The target is the ATP-dependent Clp protease adapter protein ClpS.

Target sequence: MPRNTSHEHDHGLMVEASKPEVAPPPRYQVLLLNDDYTPMDFVVTVLEQFFNLNLEQATQIMLHVHTRGRGVCGVYSREVAESKVAQVNEFSRMNQHPLLCTMEQA

Starting nanobody, numbered sequentially along the chain: QVQLVESGGGLVQPGGSLRLSCAASGFTFSSYAMTWVRQAPGKGPEWIATILKSGLTGYDDSTKGRFTISRDNAKNTLYLQMTSLKPEDTALYYCAKLDFEKSFNFEEAIDYRGPGTQVTVSS

Computed backbone of the complex, before any changes:
């Protein structure tokens, strides 16, 4: 494959058009919030099932939830984060736990 | 009577290592989660690490990778191996017995704590 060795700009300066920079889409972190009633093993189950975490990773986040009041489960696009929040809250209520999942811009 | 007694603290240079021990008595050690917490002057308590009765662990982000919590149920002893110590690690370190039947809130789950051992990281 021949190399192009004659690439040249006659003015010696490429004038960059003043174009608006498109900011990347905002990302959202999904959080579990601590409460006094949801058992630790249920929090681990939620983390494994909805966030594709193994037992060690889920335990780490569960301990953050219980020690810091909240834990980050993952970072997603807005639509994926909204879907995760809805699924986890529905699952928690179906199992009669007050565990709250929420999201905030990362 | 529940008793927790920490040892192994002291003065150490930055980058150094210490191993803290917590001798436990008066309860079935293997049946409870155990935790390390530190407190520097003028600051609130800071969670370091927890080890569950299963042996599963969790760490605060500031110490993850530098500190290792472990337990020896035959000796009723909890350990904290600390490496790559920094001046900001200077604090009173204490162990605590957790009872999650008491509360799933961490501070309320602390059932008993020891008097602590001082760690000072200074040149």

All structures and binding outcomes described here are computed predictions, and none comes from an experiment.

The first candidate changes F to G at position 104 of the binder, in CDR3, where the phenylalanine lies against target Y37, T38, P39 and M40. Predicted affinity is lower than for the starting design, which remains the parent. The glycine backbone keeps a hydrogen bond to target H66 and adds one to target D36, but this apparently does not make up for the missing ring.

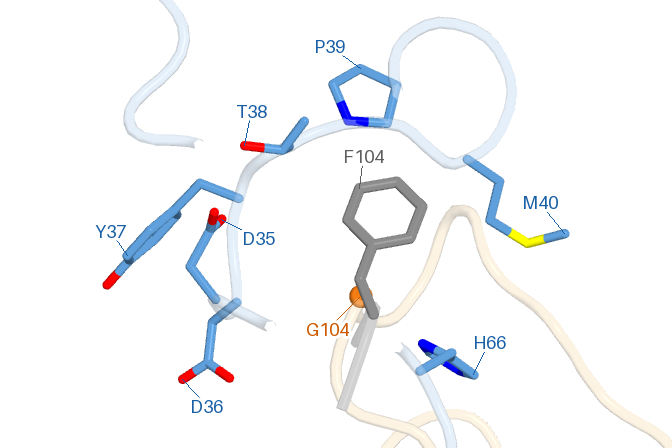
F to G at position 104, with the old side chain in gray, the new residue in orange, and target residues D35 to M40 and H66 in blue. Only one of the repeated predictions is pictured each time, with dashes for its possible hydrogen bonds; the description keeps to bonds found in a majority of the models.

S to L at position 103 replaces a CDR3 serine that has no lasting contact with ClpS. This candidate ranks better and becomes the parent. The leucine settles among target N34, D35, T38, V43, V65 and H66, and its backbone pairs with that of T38. Binder E101 also takes over from F100 at target M40, suggesting that burial of the leucine reseats the loop.

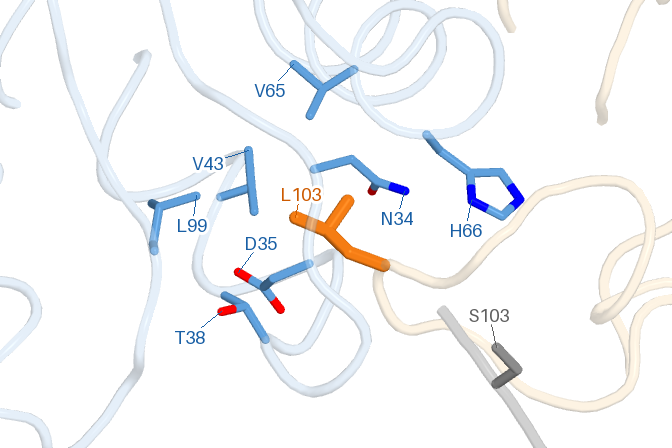
S to L at position 103 among target N34, D35, T38, V43, V65 and H66, with the earlier binder overlaid on the new pose.

In CDR2, L to D at position 52 alters a residue that only grazes target M40, T59, M62 and L63. The calculation strongly disfavors it. No reliable binding pose emerges, possibly because a charge is costly to bury beside these mostly nonpolar residues.

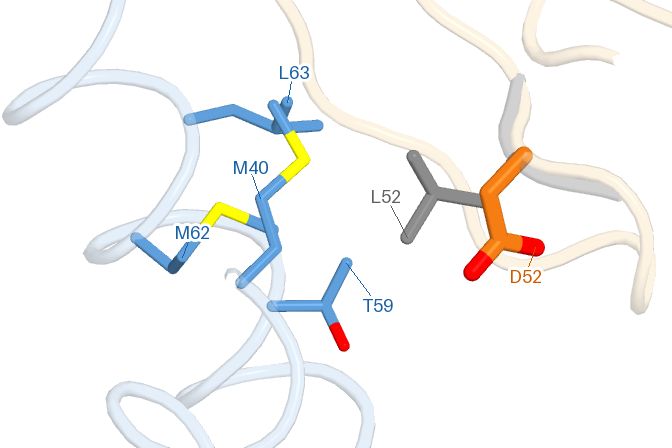
L to D at position 52, overlaid on the parent's pose beside target M40, T59, M62 and L63.

T to S at position 57 removes a methyl group from a CDR2 residue in marginal contact with target T59, Q60 and L63. The predicted effect is positive, and the substitution is carried forward. Local contacts are unchanged and do not explain the gain, although the backbone of binder L103 acquires a hydrogen bond to target H66.

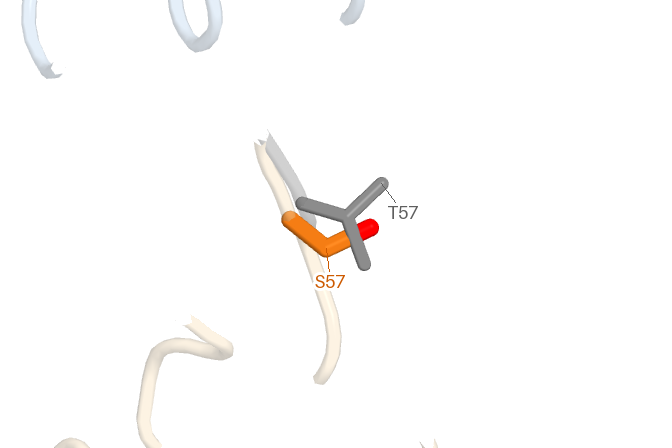
T to S at position 57, with no target residue near enough to be shown.

The adjacent CDR2 leucine rests on target L55 and T59, and the next candidate changes it, L to Y at position 56. Predicted affinity is much lower. The complex cannot be modelled with confidence, and one possibility is that the larger ring does not fit against this target helix.

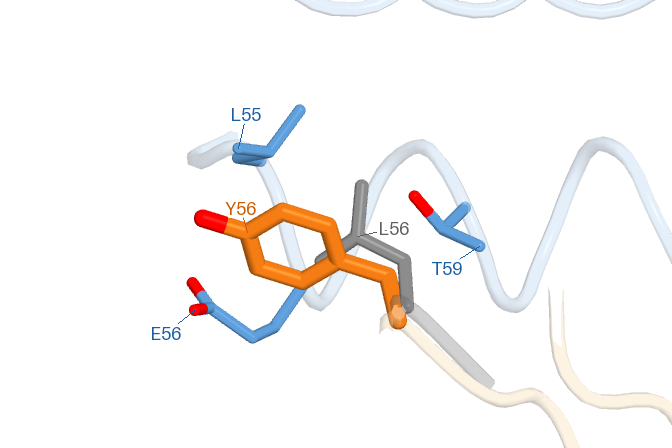
L to Y at position 56, overlaid on the parent's pose beside target L55, E56 and T59.

E to W at position 101 replaces the CDR3 glutamate that lies against target M40 and shares a backbone hydrogen bond with it. The candidate ranks far worse. Tryptophan contacts target P39 instead, while binder L103 loses its contacts with target V43 and M62 and its bond to H66. The bulky ring seems to disturb the seating of the leucine.

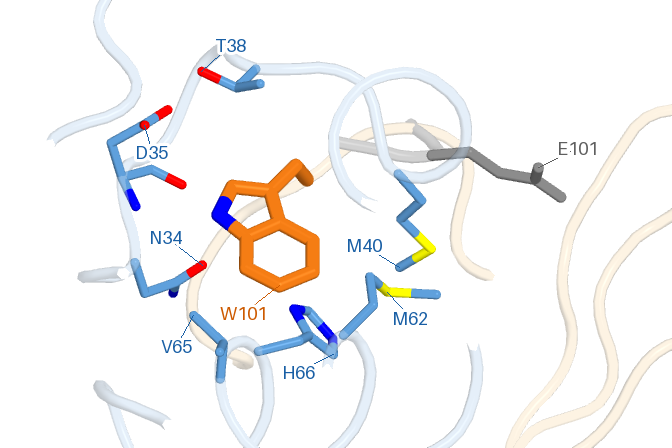
E to W at position 101, with the parent overlaid on the new pose and target residues including T38, M40, M62 and H66.

E to G at position 101 removes the same side chain from its place against target M40. This is expected to reduce affinity sharply. Glycine makes no persistent contact, and binder L103 parts from target D35, M62 and V65, which suggests that the glutamate helps hold the loop in position.

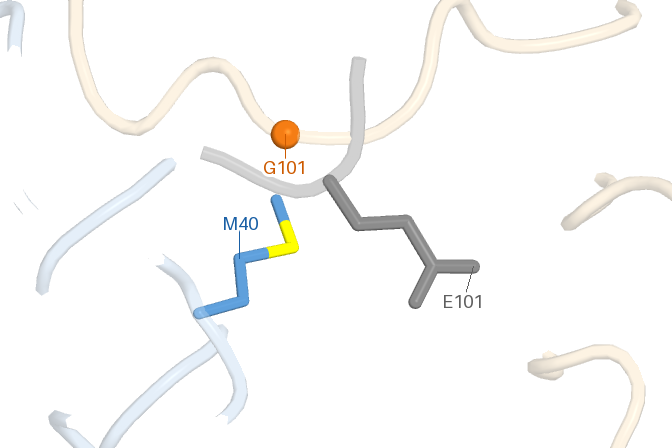
E to G at position 101 beside target M40.

L to R at position 52 puts a long, positive side chain where the CDR2 leucine skims target M40, T59, M62 and L63. The predicted effect is strongly negative, with no dependable pose. Since both charges fare badly here, the site probably needs a nonpolar residue despite its light contacts.

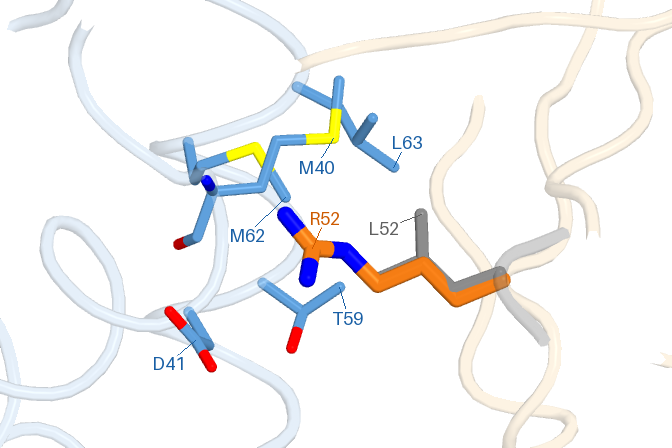
L to R at position 52, overlaid on the parent's pose beside target M40, D41, T59, M62 and L63.

L to G at position 103 deletes the side chain held among target N34, D35, T38, V43, M62, V65 and H66. Predicted affinity is far lower. Glycine does not engage the target, binder E101 releases target M40, and binder F100 returns to it. This echoes the starting arrangement with serine and supports a role for leucine as the loop's anchor.

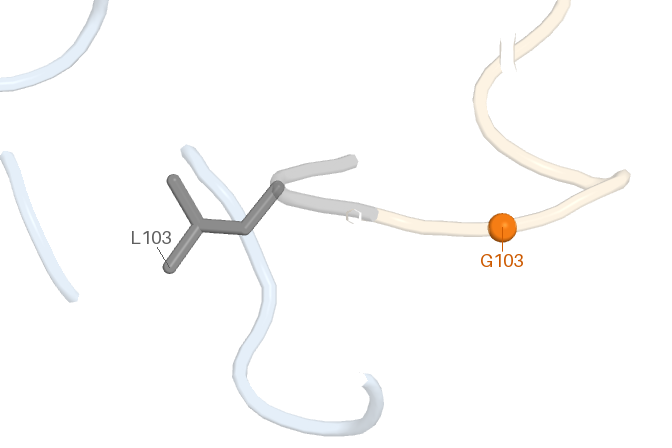
L to G at position 103, with the parent overlaid on the new pose and no target residue near enough to be shown.

F to W at position 106 enlarges a CDR3 ring that sits on target H66 and T67. The calculation favors this candidate, making it the new parent. Tryptophan keeps both contacts and adds a hydrogen bond between its backbone and that of target H66. The broader ring may position the main chain better for this pairing.

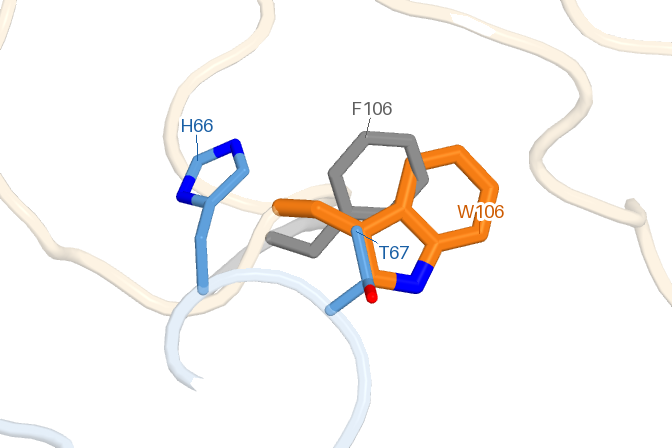
F to W at position 106 beside target H66 and T67.

L to N at position 103 offers a polar side chain of similar size to the leucine's pocket, which includes target V43, M62 and V65. It ranks far worse than the parent. Asparagine contacts only target D36, and binder E101 loses target M40. An amide probably gains too little in the pocket to repay the loss of its surrounding water.

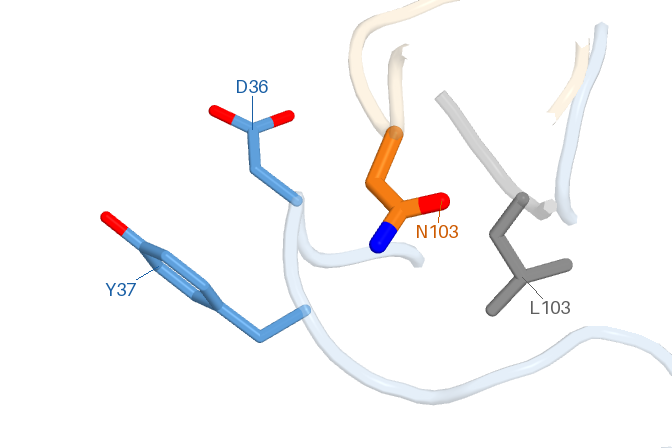
L to N at position 103 near target D36 and Y37, with the parent overlaid on the new pose.

G to E at position 58 adds an acidic side chain where CDR2 brushes target Q60 and L63. A large reduction in affinity is expected. No trustworthy pose is found, perhaps because the binder passes too close to the target helix to leave room for glutamate.

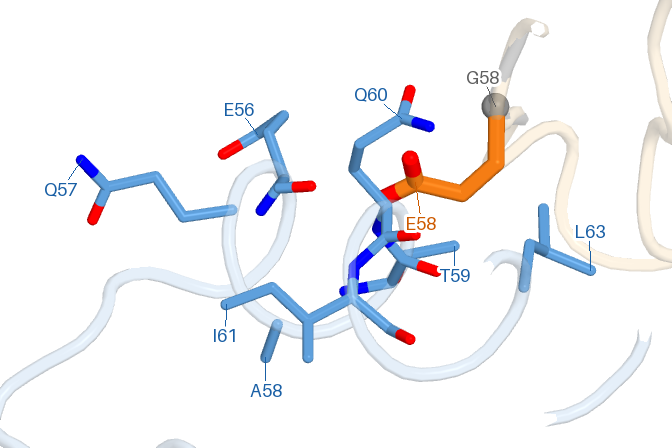
G to E at position 58, overlaid on the parent's pose beside target E56 to I61 and L63.

N to S at position 105 shortens a CDR3 residue in slight contact with target N34, D36 and H66. It is strongly disfavored by the calculation. Serine retains the same faint contacts, so they offer no explanation.

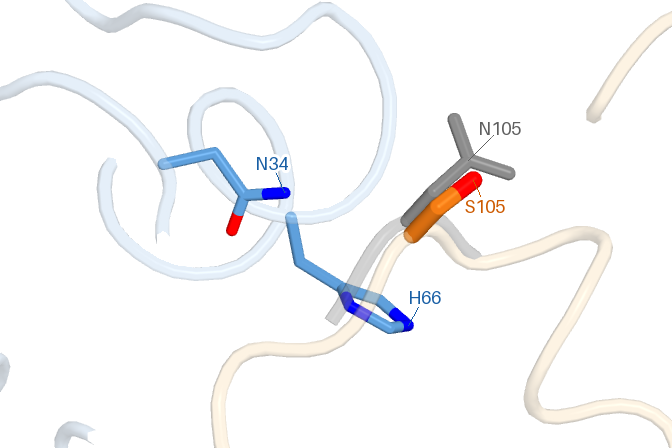
N to S at position 105 near target N34 and H66.

L to R at position 103 exchanges the leucine lodged against target V43, M62, V65 and their neighbors for a longer, charged residue. Predicted affinity is much lower. Like asparagine, arginine lies against target D36 instead, probably because the pocket is poorly suited to polar groups. Binder E101 loses target M40, and binder D61 loses a salt bridge to target R68.

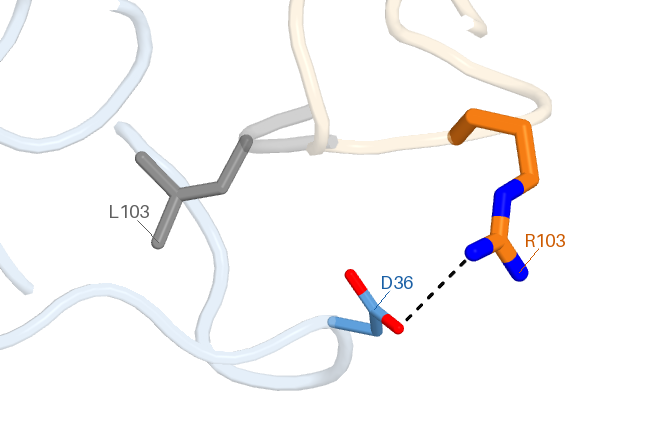
L to R at position 103 near target D36, with the parent overlaid on the new pose.

Y to N at position 59 replaces a CDR2 tyrosine whose backbone forms a hydrogen bond to target Q60. The candidate ranks much worse. The bond shifts to target H64, and binder W106 gains one to the backbone of target T67. These changes do not readily account for so large an effect, though the tyrosine ring may support the local fold.

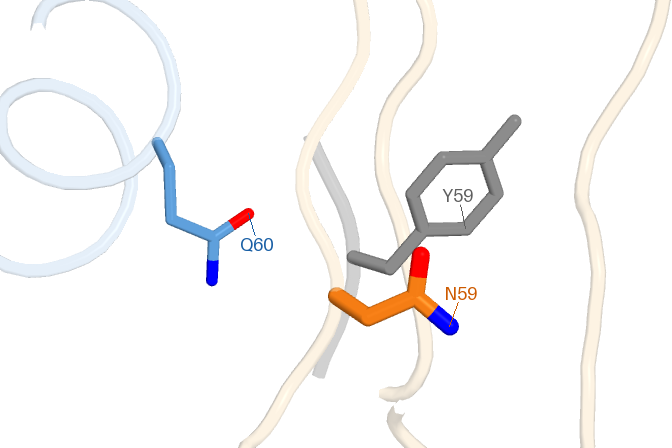
Y to N at position 59 beside target Q60.

W to Q at position 106 removes the aromatic ring covering target H66 and T67. The predicted effect is negative and large. Glutamine retains only the contact with T67, and binder L103 and F104 lose backbone hydrogen bonds to target H66 and D35, respectively. A ring against the target histidine appears to steady much of CDR3.

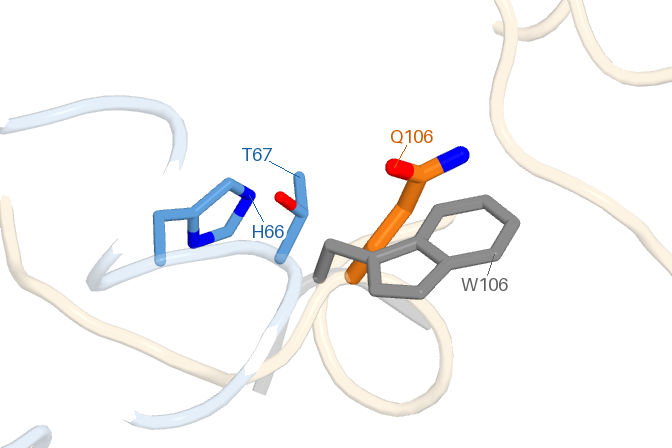
W to Q at position 106 beside target H66 and T67.

E to D at position 101 keeps the charge but shortens the side chain resting on target M40. Predicted affinity is lower. The backbone bond to M40 survives while the packing is lost, which may explain why the penalty is milder than for tryptophan or glycine, each of which loses both.

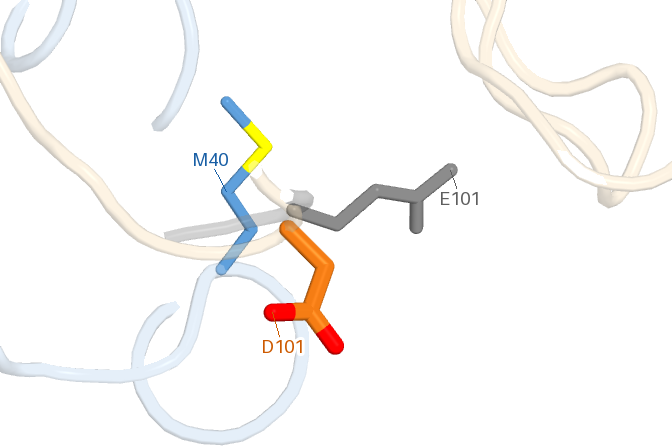
E to D at position 101 beside target M40.

L to Y at position 103 places an aromatic residue where leucine meets target N34, D35, T38, V43, M62, V65 and H66. The calculation strongly disfavors it and yields no reliable pose. Tyrosine is probably too large for the pocket, and its hydroxyl may be hard to bury.

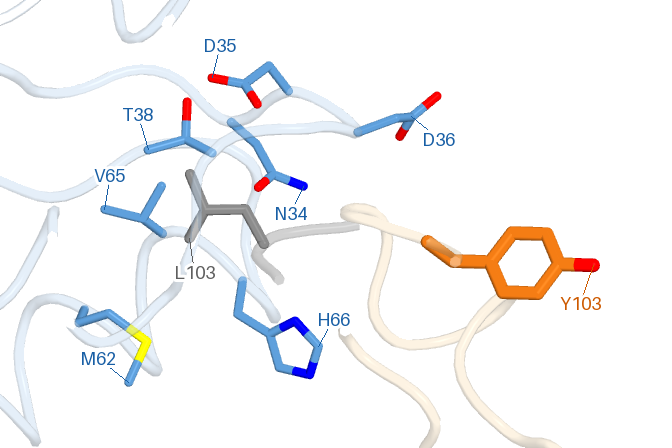
L to Y at position 103, overlaid on the parent's pose among target residues including N34, T38, M62, V65 and H66.

The best design combines S to L at position 103, T to S at position 57 and F to W at position 106. It ranks far better than the starting nanobody, and its interface is predicted with confidence.

Final sequence: QVQLVESGGGLVQPGGSLRLSCAASGFTFSSYAMTWVRQAPGKGPEWIATILKSGLSGYDDSTKGRFTISRDNAKNTLYLQMTSLKPEDTALYYCAKLDFEKLFNWEEAIDYRGPGTQVTVSS

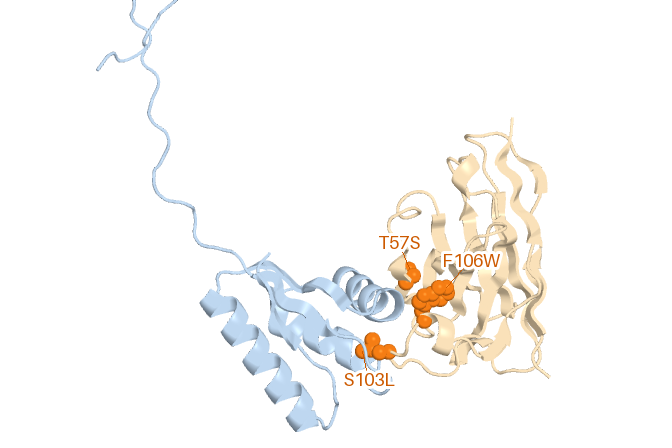
The final complex, with ClpS in pale blue, the binder in pale orange and the side chains that differ from the start as orange spheres.

Against ClpS, the predictions favor a CDR3 anchored by leucine at position 103, in the pocket that includes target V43, M62 and V65. Small, polar, charged and aromatic alternatives tried there all rank worse. Around this anchor they favor glutamate at binder position 101 against target M40, phenylalanine over glycine at 104, asparagine over serine at 105, and a large ring, preferably tryptophan, at 106 against target H66 and T67. Backbone hydrogen bonds from binder positions 101, 103, 104 and 106 accompany this packing.

Elsewhere in the model, binder W47, T50 and L56 cover the helical target surface from L55 to T67, and binder D60 and D61 form salt bridges with target R68, although of these only position 56 is varied. In CDR2 the predictions favor leucine at 52 and 56, serine at 57, glycine at 58 and tyrosine at 59. They argue against charge at 52 or 58, a bulky ring at 56, and the assumption that a residue in light contact can be replaced freely.